The target was a 1,4-alpha-glucan branching enzyme from Flavobacteriaceae, or possibly one domain of it: MNSDELKTTDNHTTIKNWVEARDGVPAMTEGIANTSMAGKMLRINFHNNKENLSNISWDVFFEIFDENNFQLLYDDRTIDGKKSNYYQFVKKGDL

The starting design was a 68-residue minibinder: GSEAEEEALRARRLRIMKRAAELAERRAKRNGVPIEEVVPYSGDPNNEAQYQSALEIVRRLEAEEAAQ

Predicted complex (target, then binder):
Amino acid sequence: MNSDELKTTDNHTTIKNWVEARDGVPAMTEGIANTSMAGKMLRINFHNNKENLSNISWDVFFEIFDENNFQLLYDDRTIDGKKSNYYQFVKKGDL
Amino acid sequence: GSEAEEEALRARRLRIMKRAAELAERRAKRNGVPIEEVVPYSGDPNNEAQYQSALEIVRRLEAEEAAQ
């Protein structure tokens, strides 16, 4: 059994590599106008979405990501030859 | 009707995606990951790959919890 495939990281290179290996790009969803909740708008666009997503640069993505003290919780498994697209953004807690 | 069936399917998929996030957070916390807050998962329930990834997380993590 391999239970270590759900991982967390704040490393920009690791995140970029995981996302790009799945043909994803950094993005944001539409939100309420004039919101200060940019972190809650952060997405990864894996394409084939019905949701309206606006692609952003990795620079903008990581600026928002770091400002919100995020880690990516992600599934690093390949299941039946398919890479998992499962992820969440989580805020770092105290040690 | 057909429209009502599509809405029911969408609602069921959203519940599964929310369940996946809940289970993943619990597992991460059990493993000592310091998490203050989870940003709600906002994956598209009509995106088949995102839904299937969430469903697999639910299946795997529910089995883990049942074995505890």

The site centered on target Tyr86 and the strand following it. Both binder helices leaned on that tyrosine, while an extended binder segment made backbone hydrogen bonds with target Phe89, Lys91 and Gly93. A binder loop met the polar target stretch from His47 to Glu51, and the second helix formed salt bridges with target Asp75 and Arg77. All structures and effects here were computed, not measured, each outcome resting on an assessment of a predicted interface.

The first design examined was A20V+E37Q. Binder Ala20, in the first helix, lay against target Tyr86 and hydrogen-bonded to it through the backbone, while Glu37, in the binder's strand, paired with target Lys91. Predicted binding was greatly diminished relative to the start, which remained the incumbent, or best design so far. No reliable pose emerged. A branched valine may have crowded the tyrosine, but the two changes could not be judged separately.

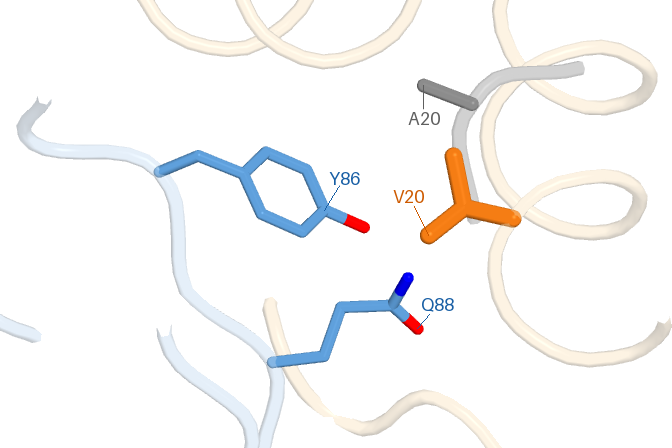
A20V near target Tyr86 and Gln88, with the old side chain gray, the new one orange and target residues blue. These views use one predicted model apiece and draw its polar contacts as dashes; the text goes by what most predictions agree on, which may be fewer bonds.

S53D altered a serine in the binder's second helix that touched target Asn85 and Tyr86 and hydrogen-bonded to the Asn85 backbone. In the model, this variant seemed to bind far less strongly than the incumbent, and its placement was uncertain. A carboxylate was probably costly to bury in so close a fit, and could not donate a hydrogen bond as a hydroxyl could.

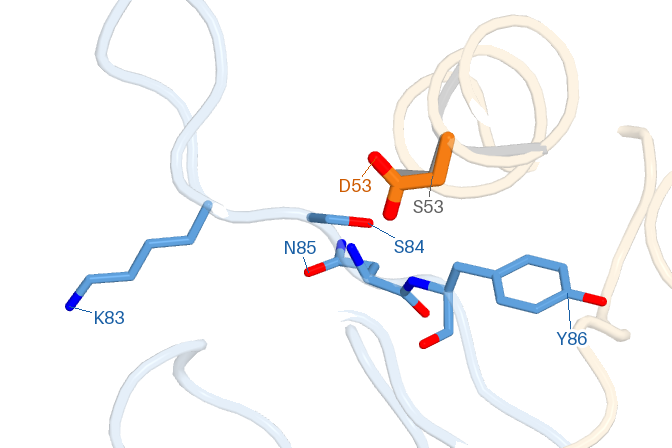
S53D, overlaid on the earlier pose beside target Asn85 and Tyr86.

Q50F+E56S changed the same helix. Binder Gln50 grazed target Ile44, Phe46 and Asn49, and binder Glu56 formed a salt bridge with target Arg77 while resting on Ile79. With this pair, predicted affinity fell steeply, leaving no dependable complex to inspect. Either the added aromatic bulk or the missing charge could have been responsible.

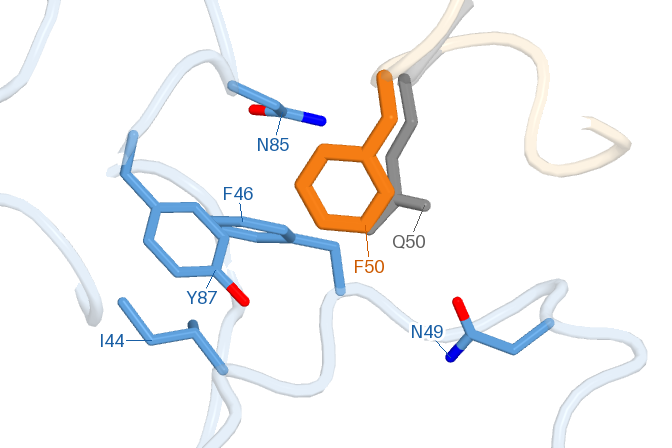
Q50F, overlaid on the earlier pose near target Ile44, Phe46 and Asn49.

E37D shortened the binder glutamate that lay along target Lys91 and paired with its backbone. Carrying it, the binder was predicted to be much weaker than the incumbent and could not be placed with confidence. Since the charge was preserved, the likelier causes were aspartate's shorter reach and its poor tendency to form strands.

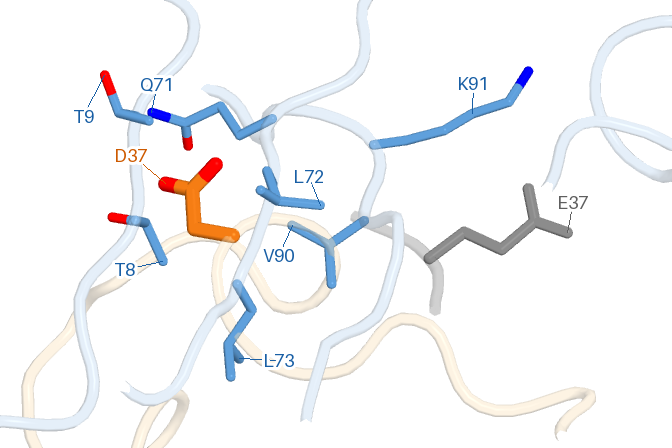
E37D, overlaid on the earlier pose near target Val90 and Lys91.

D44L replaced a binder loop aspartate that hydrogen-bonded to the backbone of target Lys50 and Glu51. Adding it was expected to make binding weaker. The new contacts were uncertain, but a leucine side chain could accept no hydrogen bonds, so the loop plausibly lost a polar anchor.

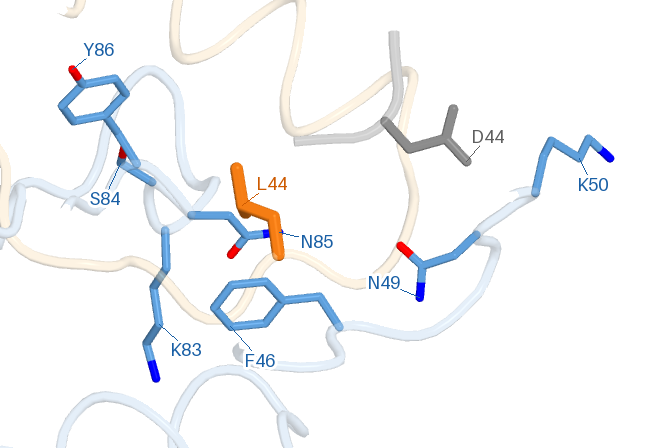
D44L, overlaid on the earlier pose near target Phe46, Asn49 and Lys50.

S53V returned to the binder serine tucked against target Asn85 and Tyr86. This design was modelled as binding far more loosely than the incumbent, again without a trustworthy pose. With both a charged and a nonpolar replacement disfavored, the position appeared to need serine's small size, its hydroxyl, or both.

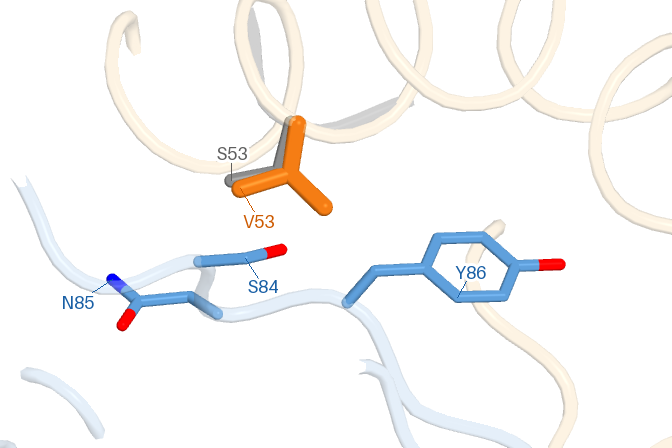
S53V, overlaid on the earlier pose beside target Ser84, Asn85 and Tyr86.

Next came I57V, which trimmed a carbon from a binder isoleucine in the second helix that contacted target Asp75 and Tyr86. Predicted binding was enhanced, and this design became the incumbent. Val57 kept Tyr86 and touched target Leu6 instead of Asp75, although binder Val38 lost contact with target Val90. The smaller side chain may have let the helix settle among more suitable, nonpolar neighbors.

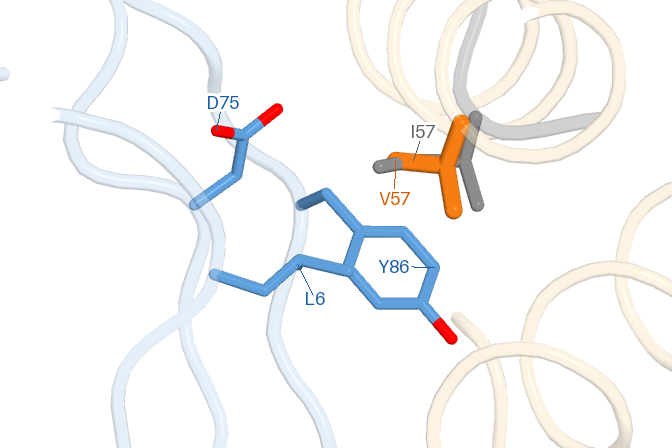
I57V with target Leu6, Asp75 and Tyr86.

E37K+Y41D was made on that background. Binder Glu37 lay along target Lys91, and binder Tyr41, in the loop, rested on target Arg43 and Tyr87. The variant appeared in the prediction to bind far less strongly than the incumbent. Lys37 kept the backbone pairing but stopped packing against Lys91, and Asp41 made a backbone hydrogen bond to Arg43. Binder Pro34 also lost its packing with target Gly93 and Leu95. Repulsion between the lysines and removal of the aromatic ring were both plausible costs.

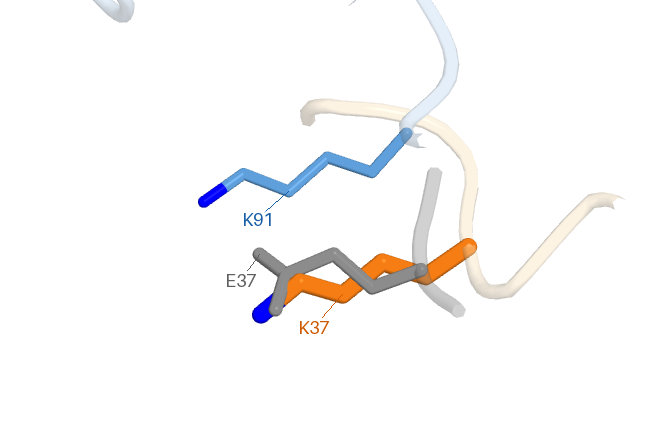
E37K beside target Lys91.

E37V+V39L changed two binder residues that each packed against the target strand and paired with its backbone: Glu37 at Lys91, and Val39 at Phe89, with a further contact to target Phe70. With these changes, predicted affinity rose greatly, and both joined I57V in the incumbent. Val37 now lay against target Gln88 and Leu39 against target Lys40, while binder Val38 took over the Phe70 contact and the Phe89 backbone pairing. The segment had apparently shifted its register, meaning which residues faced each other across the strands. Valine's preference for strands may have helped, but neither change was tested alone.

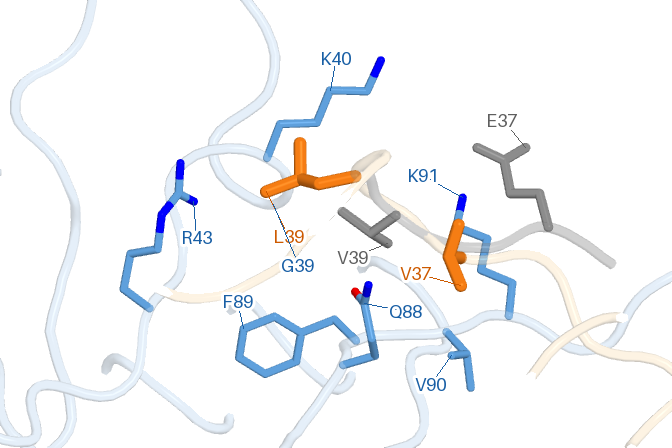
E37V+V39L with target Lys40, Gln88, Phe89 and Lys91.

N31K+G43F involved binder positions with no lasting target contact, one in the first helix and one in the loop. Carrying both, the binder was expected to be weaker than the incumbent. Lys31 gained a salt bridge with target Asp4, whereas Phe43 only brushed target Gln88. An exposed salt bridge may have been worth too little to offset the loss of a flexible glycine.

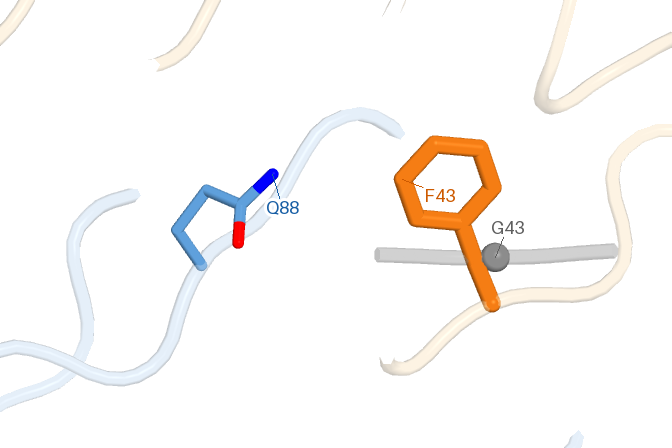
G43F near target Gln88.

P40T+Y41S replaced neighboring binder loop residues that now only skimmed target Gln88. Adding the pair was predicted to make binding much weaker. Thr40 reached target Arg43, and Ser41 found no steady partner. Nearby, binder Leu39 left target Lys40, and binder Ser42 lost its hydrogen bond and packing with target Tyr87. The proline, the tyrosine or both had probably helped shape the loop despite making little contact themselves.

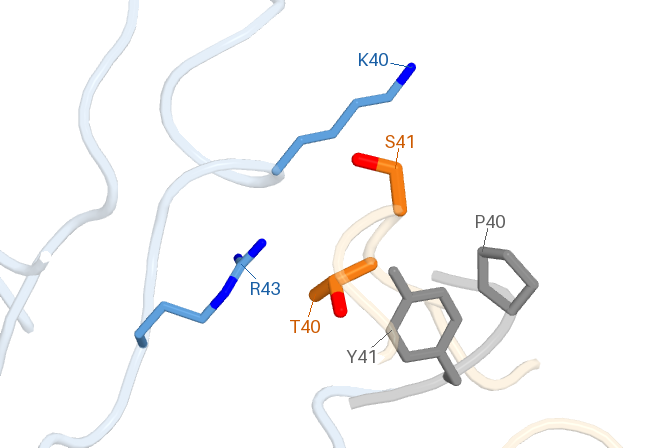
P40T+Y41S near target Lys40 and Arg43, with the old binder overlaid on the new pose.

R27K kept the positive charge at a position in the binder's first helix where arginine leaned on target Ser3. Computed binding was nevertheless far looser than the incumbent's, and no convincing pose was found. Arginine's broad guanidinium group may have mattered, though its modest contact did not explain so large an effect.

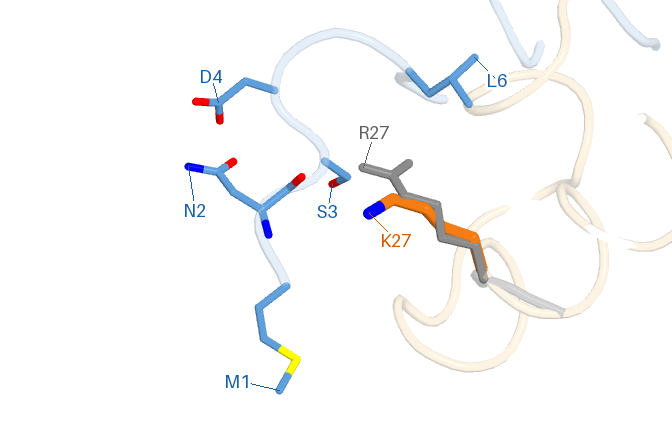
R27K, overlaid on the earlier pose near target Ser3, Asp4 and Leu6.

G43F was then examined alone, at the binder glycine that had no steady target partner. Predicted binding was diminished. The ring merely grazed target Arg43, while binder Ser42 lost its hydrogen bond to the target Tyr87 backbone and its contact with Gln88. That hydrogen bond disappeared in both designs containing Phe43, suggesting that glycine allowed the loop to bend so as to present Ser42.

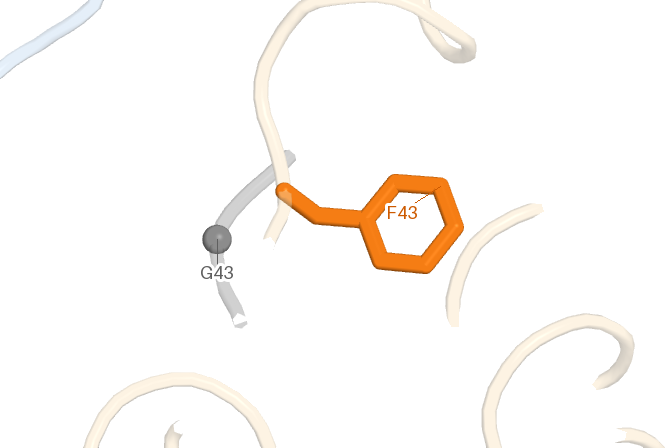
G43F, with no target residue near enough to be drawn.

R27K+P34G combined the change beside target Ser3 with removal of binder Pro34, which nestled against target Gly93, Asp94 and Leu95. The modelled variant seemed to bind less strongly than the incumbent. Lys27 made only glancing contact with target Ser3 and Leu6, and Gly34 retained a backbone hydrogen bond to Gly93 but none of the ring's packing. Looser contact at either position could have contributed. The contacts did not explain why the pair fared less badly than R27K alone.

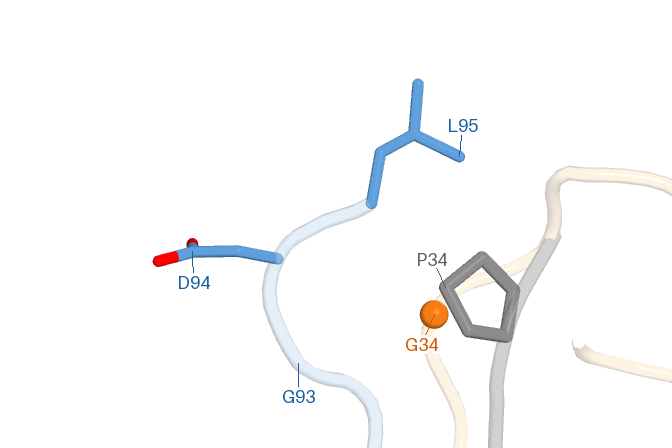
P34G with target Gly93, Asp94 and Leu95.

S42L+Q50V made two polar binder residues hydrophobic. Ser42 hydrogen-bonded to the target Tyr87 backbone and touched Tyr87 and Gln88, while Gln50 rested on target Phe46. With the pair, computed affinity fell sharply. Leu42 moved to target Lys40, and Val50 kept Phe46 and added Tyr87. Binder Asp44 and Asn46 lost contacts with the target stretch from Asn49 to Glu51. Losing the serine's hydrogen bond may have displaced the loop, although Q50V could have shared the blame.

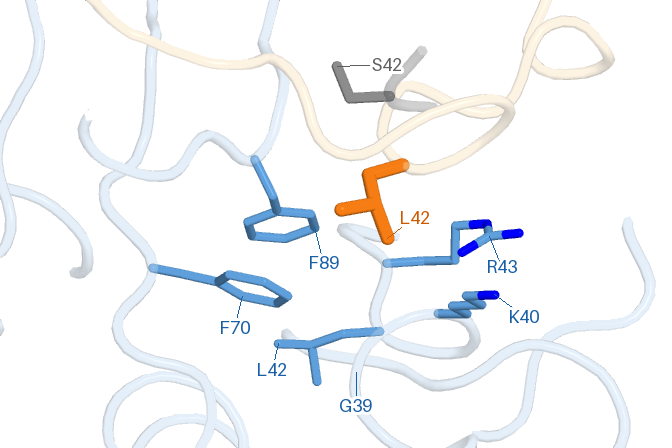
S42L near target Lys40, Arg43 and Phe89, with the old binder overlaid on the new pose.

R27L put a nonpolar side chain in place of the binder arginine beside target Ser3. Adding it was expected to make binding much weaker, and the model gave no reliable arrangement of the partners. Neither lysine's charge nor leucine's hydrocarbon had substituted for arginine, which suggested a role for its length or hydrogen-bonding geometry.

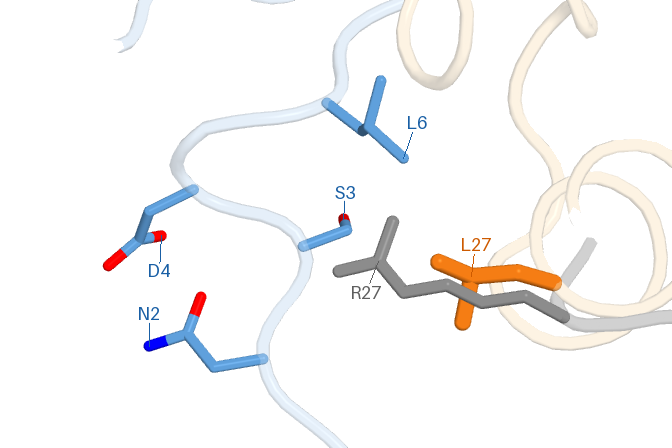
R27L, overlaid on the earlier pose near target Ser3, Asp4 and Leu6.

The best design overall was E37V+V39L+I57V, which had a confidently modelled interface and was predicted to bind far better than the start: GSEAEEEALRARRLRIMKRAAELAERRAKRNGVPIEVVLPYSGDPNNEAQYQSALEVVRRLEAEEAAQ

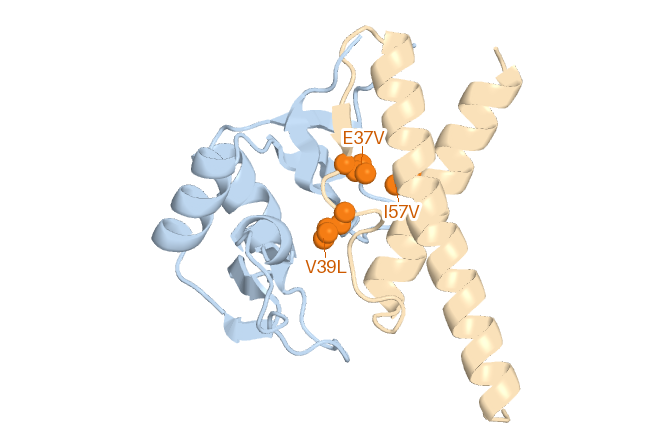
The whole final complex, with the target pale blue, the binder pale orange and the side chains changed by E37V+V39L+I57V as orange spheres.

The predictions favored a binder that surrounded target Tyr86 with compact side chains: Ala20, Ala54, Val57 and Ser53, whose hydroxyl reached the target Asn85 backbone. Along the target strand, they favored backbone pairing by binder Pro34, Glu36 and Val38, together with the nonpolar combination of Val37 and Leu39. In the binder loop, the preferred pattern was short hydrogen-bonding residues, Ser42 and Asp44, flanking a flexible Gly43. At the edges, binder Arg27 was preferred beside target Ser3, while binder Arg60 kept its salt bridge with target Asp75 but was never varied.

The single changes they disfavored were aspartate or valine at binder position 53, lysine or leucine at 27, aspartate at 37, phenylalanine at 43 and leucine at 44. Replacing binder Ala20, Pro34, Pro40, Tyr41, Ser42, Gln50 or Glu56 was tried only in paired changes, so the case for keeping each was less certain. Above all, the predictions argued against gaining new side-chain contacts at the expense of the loop's hydrogen bonds to the target backbone.